The binder covers a patch of indolethylamine N-methyltransferase (the L homolog, from a tetrapod) where strands meet loops and the edges of helices. Aromatic and other nonpolar side chains lie here beside a stretch rich in aspartate.

Target sequence: MYQSMFDPKTYLASFCSFGKGRDRILNFRLQKCFETFGPGGVGGDTLIDIGSGPSIYQLASACESFRNIIATDFTDCNRQEFQKWLNNEPGSFDWSELLQAVCNLEGNRENWREKEDKLRATIKKVLKCDVTKSNPLHPEILPKADCLISALCLEVACKDIDAYKDAVRNITTLLKPGGHLVAIGVFGDSFYKVGKQTFFCLPLDEETVRNTVINAGYTIKELEVFPIDDASLYGDLTDCCANFFLVAKKNLT

The binder is a nanobody, and it starts as: EVQLVESGGGLVQAGGSLRLSCAASGSTFRSVLMRWYRQAPGKQRELVASINRHNITIYVDSVKGRFTISRDNAENTLYLQMNSLKPEDTAVYYCWDRRGGFGFVDYWGQGTQVTVSS

This is the structural model for those sequences.
Amino acid sequence: MYQSMFDPKTYLASFCSFGKGRDRILNFRLQKCFETFGPGGVGGDTLIDIGSGPSIYQLASACESFRNIIATDFTDCNRQEFQKWLNNEPGSFDWSELLQAVCNLEGNRENWREKEDKLRATIKKVLKCDVTKSNPLHPEILPKADCLISALCLEVACKDIDAYKDAVRNITTLLKPGGHLVAIGVFGDSFYKVGKQTFFCLPLDEETVRNTVINAGYTIKELEVFPIDDASLYGDLTDCCANFFLVAKKNLT
Amino acid sequence: EVQLVESGGGLVQAGGSLRLSCAASGSTFRSVLMRWYRQAPGKQRELVASINRHNITIYVDSVKGRFTISRDNAENTLYLQMNSLKPEDTAVYYCWDRRGGFGFVDYWGQGTQVTVSS
Repeated sequence: MYQSMFDPKTYLASFCSFGKGRDRILNFRLQKCFETFGPGGVGGDTLIDIGSGPSIYQLASACESFRNIIATDFTDCNRQEFQKWLNNEPGSFDWSELLQAVCNLEGNRENWREKEDKLRATIKKVLKCDVTKSNPLHPEILPKADCLISALCLEVACKDIDAYKDAVRNITTLLKPGGHLVAIGVFGDSFYKVGKQTFFCLPLDEETVRNTVINAGYTIKELEVFPIDDASLYGDLTDCCANFFLVAKKNLT
Repeated sequence: EVQLVESGGGLVQAGGSLRLSCAASGSTFRSVLMRWYRQAPGKQRELVASINRHNITIYVDSVKGRFTISRDNAENTLYLQMNSLKPEDTAVYYCWDRRGGFGFVDYWGQGTQVTVSS
């Protein structure tokens, strides 16, 4: 009997859809992405998304400031769901509401379809990524990127704090000196539910995240914390204490 | 079945300190997430601080650096150390405790009044 533990569609419906109780969290993430890639001026030639999973929301503002986006994930099922959307295949997840919210936030009067077309055109590759490897994209060797974004990847990929420190060091090898790391993460989250399945999450605190990033050779430009102040924001799906949004610049040396 | 009893509230001058306690009663204590909330008259209840079973803490900006949340698993007690109190901290403070298992069950305390005079 062959059985998939992780269902990408159920994940997206639970965590990436408006009207499910997560609206304030989604809006926090989208606002911070817009601020960073728009007025914040983080841009360049290439952005690599570390651990995209099946989701695209973290890229919606970034596609306006980078010529090339490389999406990556560890699992076949996530890359297949992502590629399904990228190819505009029947049954792919409906991002229209979220993409319209991004258009409204940016002040763009164009509809979500134009944003989706731009995003699809900007994503050039979908690669396997293993943050536990010294080259996370092995066997691929790419020119160093101008930016890395990682949304809710390292907390689920790392079994302990030492693995987390190693993963941050490993992904940093993909980034140019002076380039930016953008991280969307959670504090205090020890599990998350997708359908009937419960998955591990590494509980991180702010001190650990700050120290790990600094010790990997970054200057932290911003770390904003969104406390989970209402049980209905996640219900039974997680035990998360807060969301965070981090912008850091890789030191020149 | 779990009861939460807050104590340690009272009247204090601005700049002063108070320590709130929240004692859990009932069965074996095992909290996934604990929080302090507060509600000033005519205001909505707002988060103050959270602590989980791994002792990871979160504070809202208005109390960060002044308040410290902690827990004692052996005594099934949640604490809030409040330093450098301001009149704006005047509120009823509530303990909240989420217990795990098959689904979550959330418990509220009755609240304790904190009044900070200027």

Every structure and every effect on binding described here is predicted by computation, not measured. Numbering runs sequentially along each chain rather than by an antibody scheme. Residues numbered up to 118 below are the nanobody's, and all higher numbers are the target's. Each candidate is made from, and compared with, the best design so far, called the template.

## N52W and D106I

In CDR2, N52 hydrogen-bonds to the backbone of target G188 and rests against C241, while D106 in CDR3 only grazes A231. What happens with tryptophan at 52 and isoleucine at 106?

The candidate is far less likely to bind, by the model, and the template stays. No reliable bound structure emerges. A large indole probably cannot fit where the small amide reaches the backbone, although D106I may share the blame.

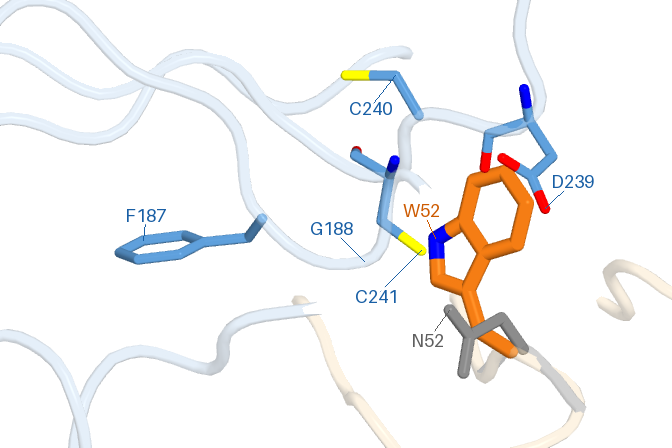
N52W, laid onto the template's pose near G188 and C241, with the old side chain gray, the new one orange and target residues blue. Throughout, dashed lines are the polar contacts of just the one model drawn; the text goes by what most predictions agree on, which may be fewer bonds.

## H54M and I56V

H54 lies against target P203, and I56 covers G188, P203, L204 and D205. How do a flexible methionine and a shorter valine fare at these CDR2 positions?

The pair is computed to be strongly unfavorable and is dropped. The model cannot place the nanobody with confidence. Both changes alter the surface facing P203, which may matter, but this candidate cannot separate their effects.

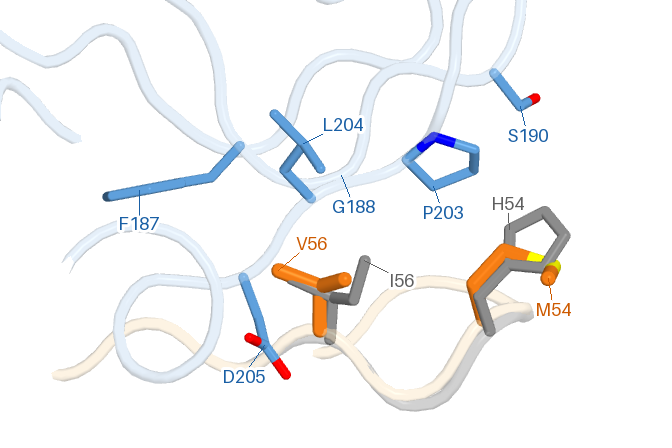
I56V and H54M, with target G188, S190, P203, L204 and D205.

## N52Y, R53F and F104N

Beside N52 and its bond to G188, R53 hydrogen-bonds to target S190 and forms a salt bridge with D239. F104 in CDR3 leans on F191 and D236. What if the first two become aromatic and the third becomes asparagine?

Predicted binding becomes much less likely, so none is kept. The pose is too uncertain to read. Phenylalanine cannot form a salt bridge, tyrosine may crowd position 52, and asparagine offers little nonpolar surface; any of these could be responsible.

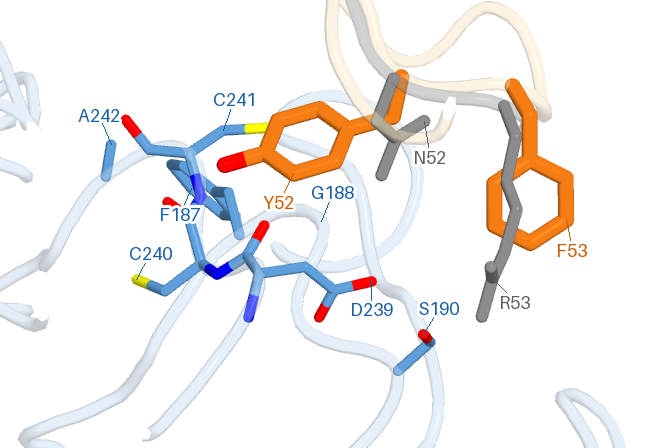
N52Y and R53F, laid onto the template's pose near target G188, S190, D239 and C241.

## L33R and F104H

L33 in CDR1 just brushes target C241, and F104 meets F191 and D236. How does this acidic region respond to arginine at 33 and histidine at 104?

The model finds the candidate much less likely to bind, and it is set aside. It yields no dependable complex. Arginine may be too long for its place, or histidine too small and polar to stand in for phenylalanine.

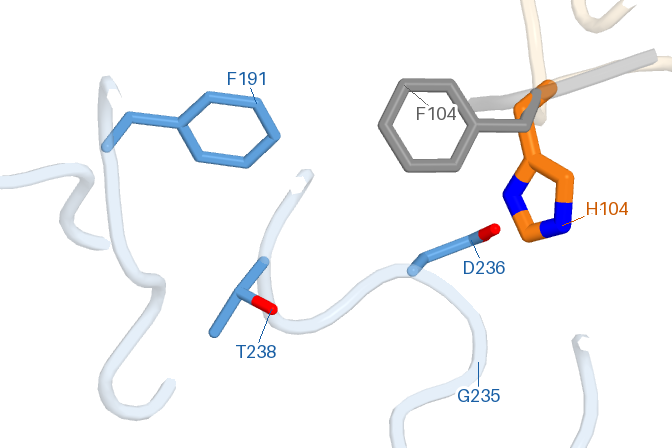
F104H, laid onto the template's pose beside target F191, G235, D236 and T238.

## I56W and Y59V

I56 sits between target G188 and the P203–D205 loop, whereas Y59 has only a glancing contact with P227. What comes of enlarging the first and shrinking the second?

These changes are computed to be highly unfavorable, leaving the template as it was. No convincing pose is found. Tryptophan may overfill the space at 56, though Y59 could also help support the nanobody's own fold.

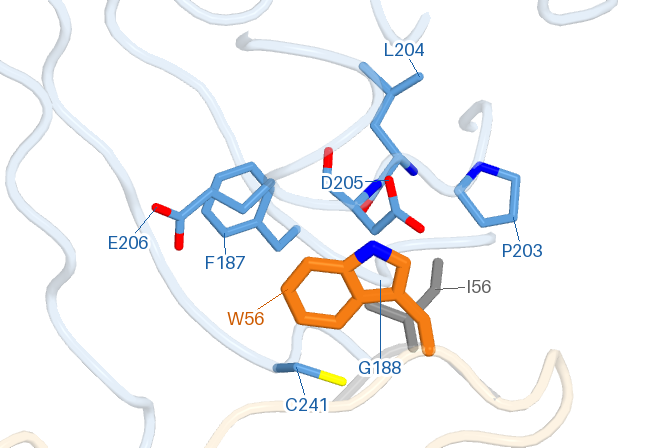
I56W, laid onto the template's pose among target F187, G188, P203 and D205.

## R35G, I56Y and G103E

R35 hydrogen-bonds to the backbone of target I228, I56 touches G188 and P203–D205, and G103 skims D236. What do glycine, tyrosine and glutamate do in their places?

By the model, binding is far less likely, and the starting design remains the template. The candidate's position on the target is unresolved. Plausible causes include the lost arginine bond, another bulky ring at 56, and a negative charge beside D236.

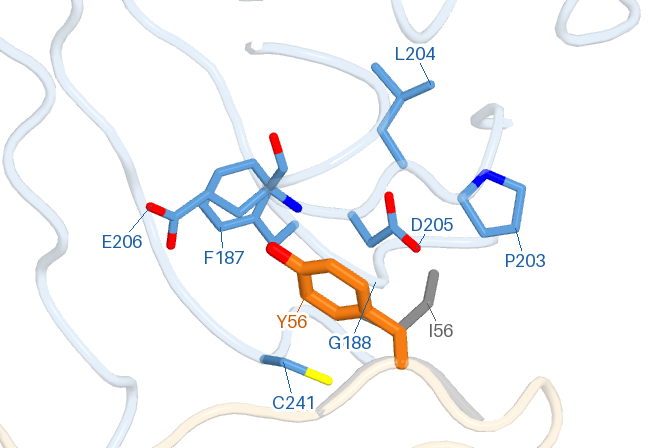
I56Y, laid onto the template's pose among target F187, G188, P203 and D205.

## V32I, G100E and D106E

V32 lightly touches target D239, G100 has no lasting contact, and D106 grazes A231. What follows when all three side chains grow?

The combination is computed to be favorable and becomes the template. I32 now rests against D239, while E100 makes no consistent contact and E106 still only grazes A231. The unchanged F104 moves from F191 to A231 and G235. The extra carbon at 32 may improve the fit, or the glutamates may reshape CDR3, but no single change can be credited.

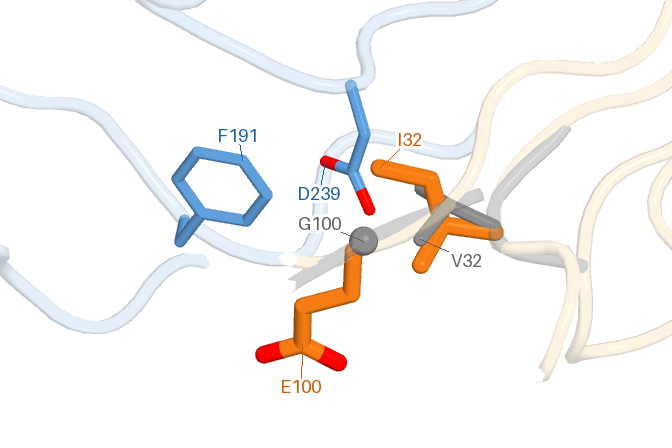
V32I and G100E, with target F191 and D239.

## L33E and I56V

In the new template, L33 brushes target D239, C240 and C241, and I56 still covers G188 and P203–D205. What is the effect of glutamate at 33 together with valine at 56?

This candidate is more likely to bind, by the model, and both changes are carried forward. V56 contacts F187, G188 and D205, and E33 only skims C241. Elsewhere, H54 gains contact with S190 and W96 with A231. The smaller branched side chain may let CDR2 settle differently; the contacts do not explain any benefit from E33. Since valine is tolerated here, H54M becomes the likelier culprit in the earlier pairing, although the background differs.

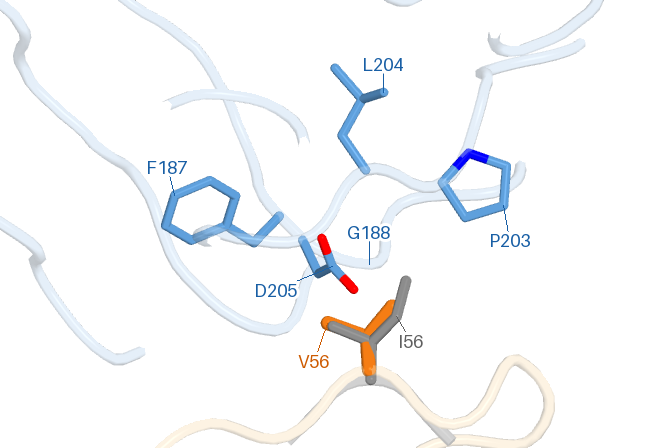
I56V, with target F187, G188, P203, L204 and D205.

## R35S and F104Y

R35 now hydrogen-bonds to the backbone of both target I228 and D229 and lies against A231. F104 rests on A231 and G235. How do serine and tyrosine compare?

The pair is computed to be unfavorable and is not kept. S35 no longer holds a contact with the target, while Y104 retains both partners and adds S232. Framework L47 shifts from D229 to P227, V56 loses F187, and H54 gains a hydrogen bond to S190. Serine's inability to reach the backbone is the likeliest cost, though tyrosine is not tested alone.

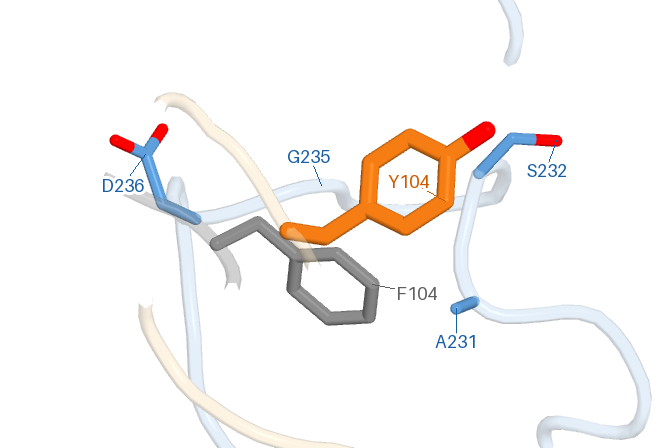
F104Y, with target A231, S232, G235 and D236.

## H54V, R98K and G103P

H54 contacts target S190 and P203, R98 hydrogen-bonds to the backbone of G235 and T238, and G103 skims D236. What happens with valine, lysine and proline, respectively?

The modelled likelihood of binding falls sharply, so the template holds. V54 keeps only P203, and P103 still skims D236. K98 lies against A231 and makes neither backbone bond, which suggests that arginine's broad, hydrogen-bonding tip matters beyond its charge. The lost S190 contact and a proline-stiffened loop may contribute too.

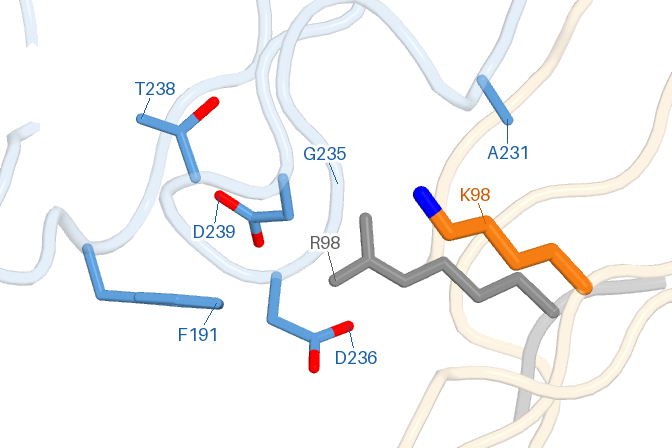
R98K, with target A231, G235, D236 and T238.

## V56G and G103R

V56 touches target F187, G188 and D205, and G103 sits at the edge of D236. What if position 56 loses its side chain while 103 gains a positive charge?

Together the changes are computed to be very unfavorable, and both are discarded. G56 retains only a faint contact with D205, and R103 finds no stable partner. N52 loses its bond to G188 and H54 its contact with S190, suggesting that a side chain at 56 helps seat its CDR2 neighbors.

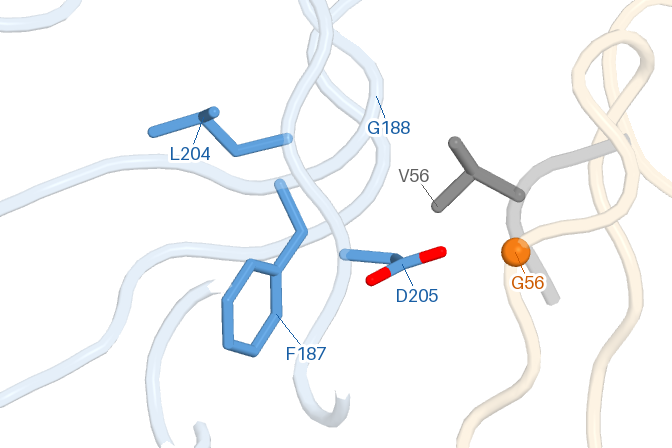
V56G, with target F187, G188, L204 and D205.

## G103T, F104W and V105T

In CDR3, G103 grazes target D236, F104 rests on A231 and G235, and V105 has no regular contact. How does a tryptophan flanked by two threonines perform?

The candidate is about as likely to bind as the template, by the model, and does not replace it. W104 contacts F191, D236 and D239, neither threonine engages the target, and H54 gains a hydrogen bond to S190. The larger ring seems to trade one resting place for a comparable one.

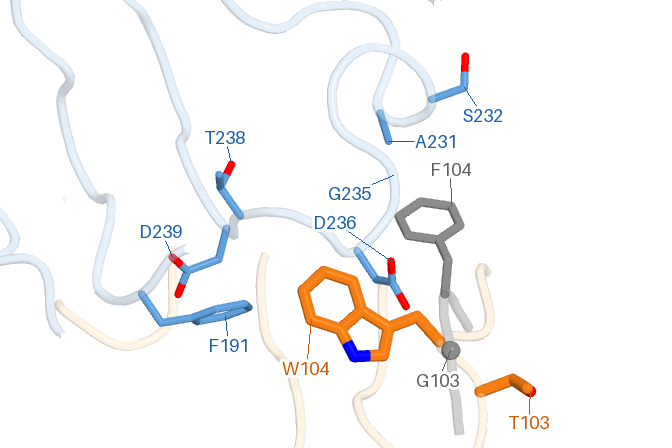
F104W and G103T, with target F191, A231, G235, D236 and D239.

## I58Y and G103H

I58 nestles among target F187, P227, C241 and A242, while G103 lightly meets D236. What does a ring at each position do?

The computed effect is strongly unfavorable, and the template is unchanged. Y58 keeps three partners but exchanges F187 for V225, and H103 only grazes D236. V56 also loses F187, gaining P203, and N52 loses C241. Tyrosine probably pries CDR2 from this nonpolar patch, though a cost from histidine cannot be excluded.

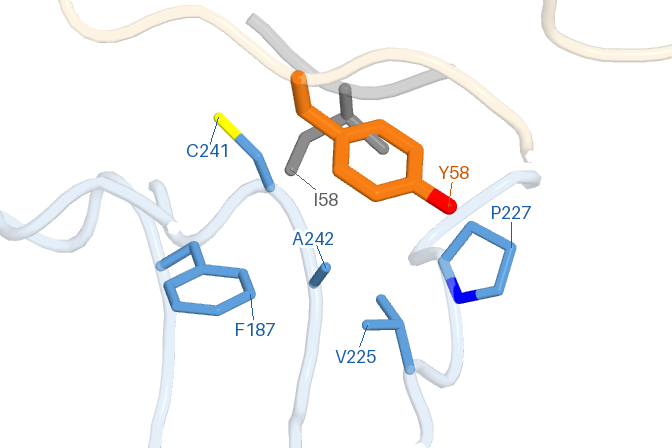
I58Y, with target F187, V225, P227, C241 and A242.

## I32K, V56Q and G103R

I32 only brushes target D239 in this template, V56 meets F187, G188 and D205, and G103 skims D236. What results from lysine, glutamine and arginine at these positions?

The model rates binding as far less likely, and the changes are rejected. No trustworthy pose is available. Glutamine may be too long and polar for position 56, and the two positive charges do not rescue the candidate, despite the nearby aspartates.

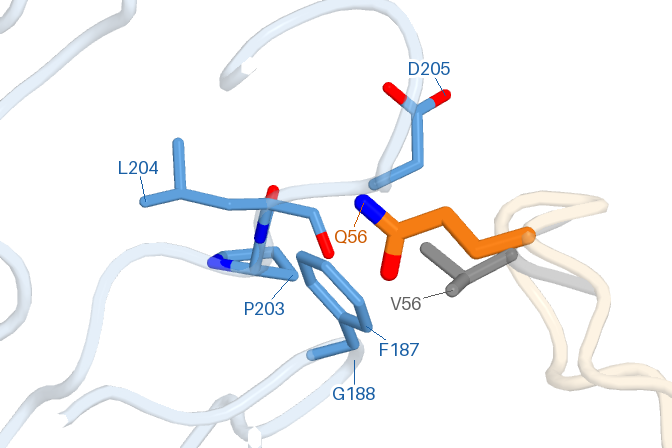
V56Q, laid onto the template's pose among target F187, G188, P203 and D205.

## What the predictions favor

The best design carries V32I, L33E, I56V, G100E and D106E. By the model, it is far more likely to bind than the start, and its interface is confidently predicted.

Final sequence: EVQLVESGGGLVQAGGSLRLSCAASGSTFRSIEMRWYRQAPGKQRELVASINRHNVTIYVDSVKGRFTISRDNAENTLYLQMNSLKPEDTAVYYCWDRREGFGFVEYWGQGTQVTVSS

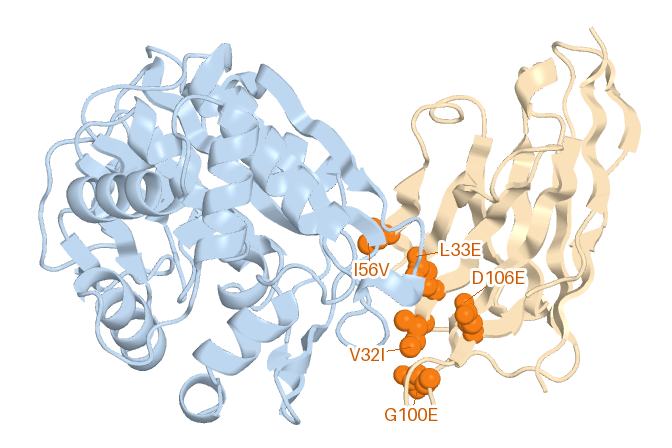
The whole final complex, with the target pale blue, the binder pale orange and the side chains that differ from the start as orange spheres.

The predictions favor compact, branched, nonpolar side chains against the target's F187 patch: valine or isoleucine at 56 and isoleucine at 58. Around them, N52 reaches the backbone of G188 and H54 covers S190 and P203.

Along the acidic stretch, they favor hydrogen bonds to the target's backbone, from R35 to I228 and D229, Y37 to D229, and R98 to G235 and T238. L47 and W96 add packing, and salt bridges join R53 to D239 and K64 to E206. Position 104 appears to suit a large aromatic, either phenylalanine or tryptophan.

Because changes came in groups, the cautions are inferences. The predictions argue against bulky rings at 52, 56 and 58, glycine or glutamine at 56, replacing H54, R35 or R98, and small polar residues at 104. Adding positive charge merely because the target is acidic brings no predicted gain in these candidates, whereas the best design has three new glutamates, none in firm contact with the target.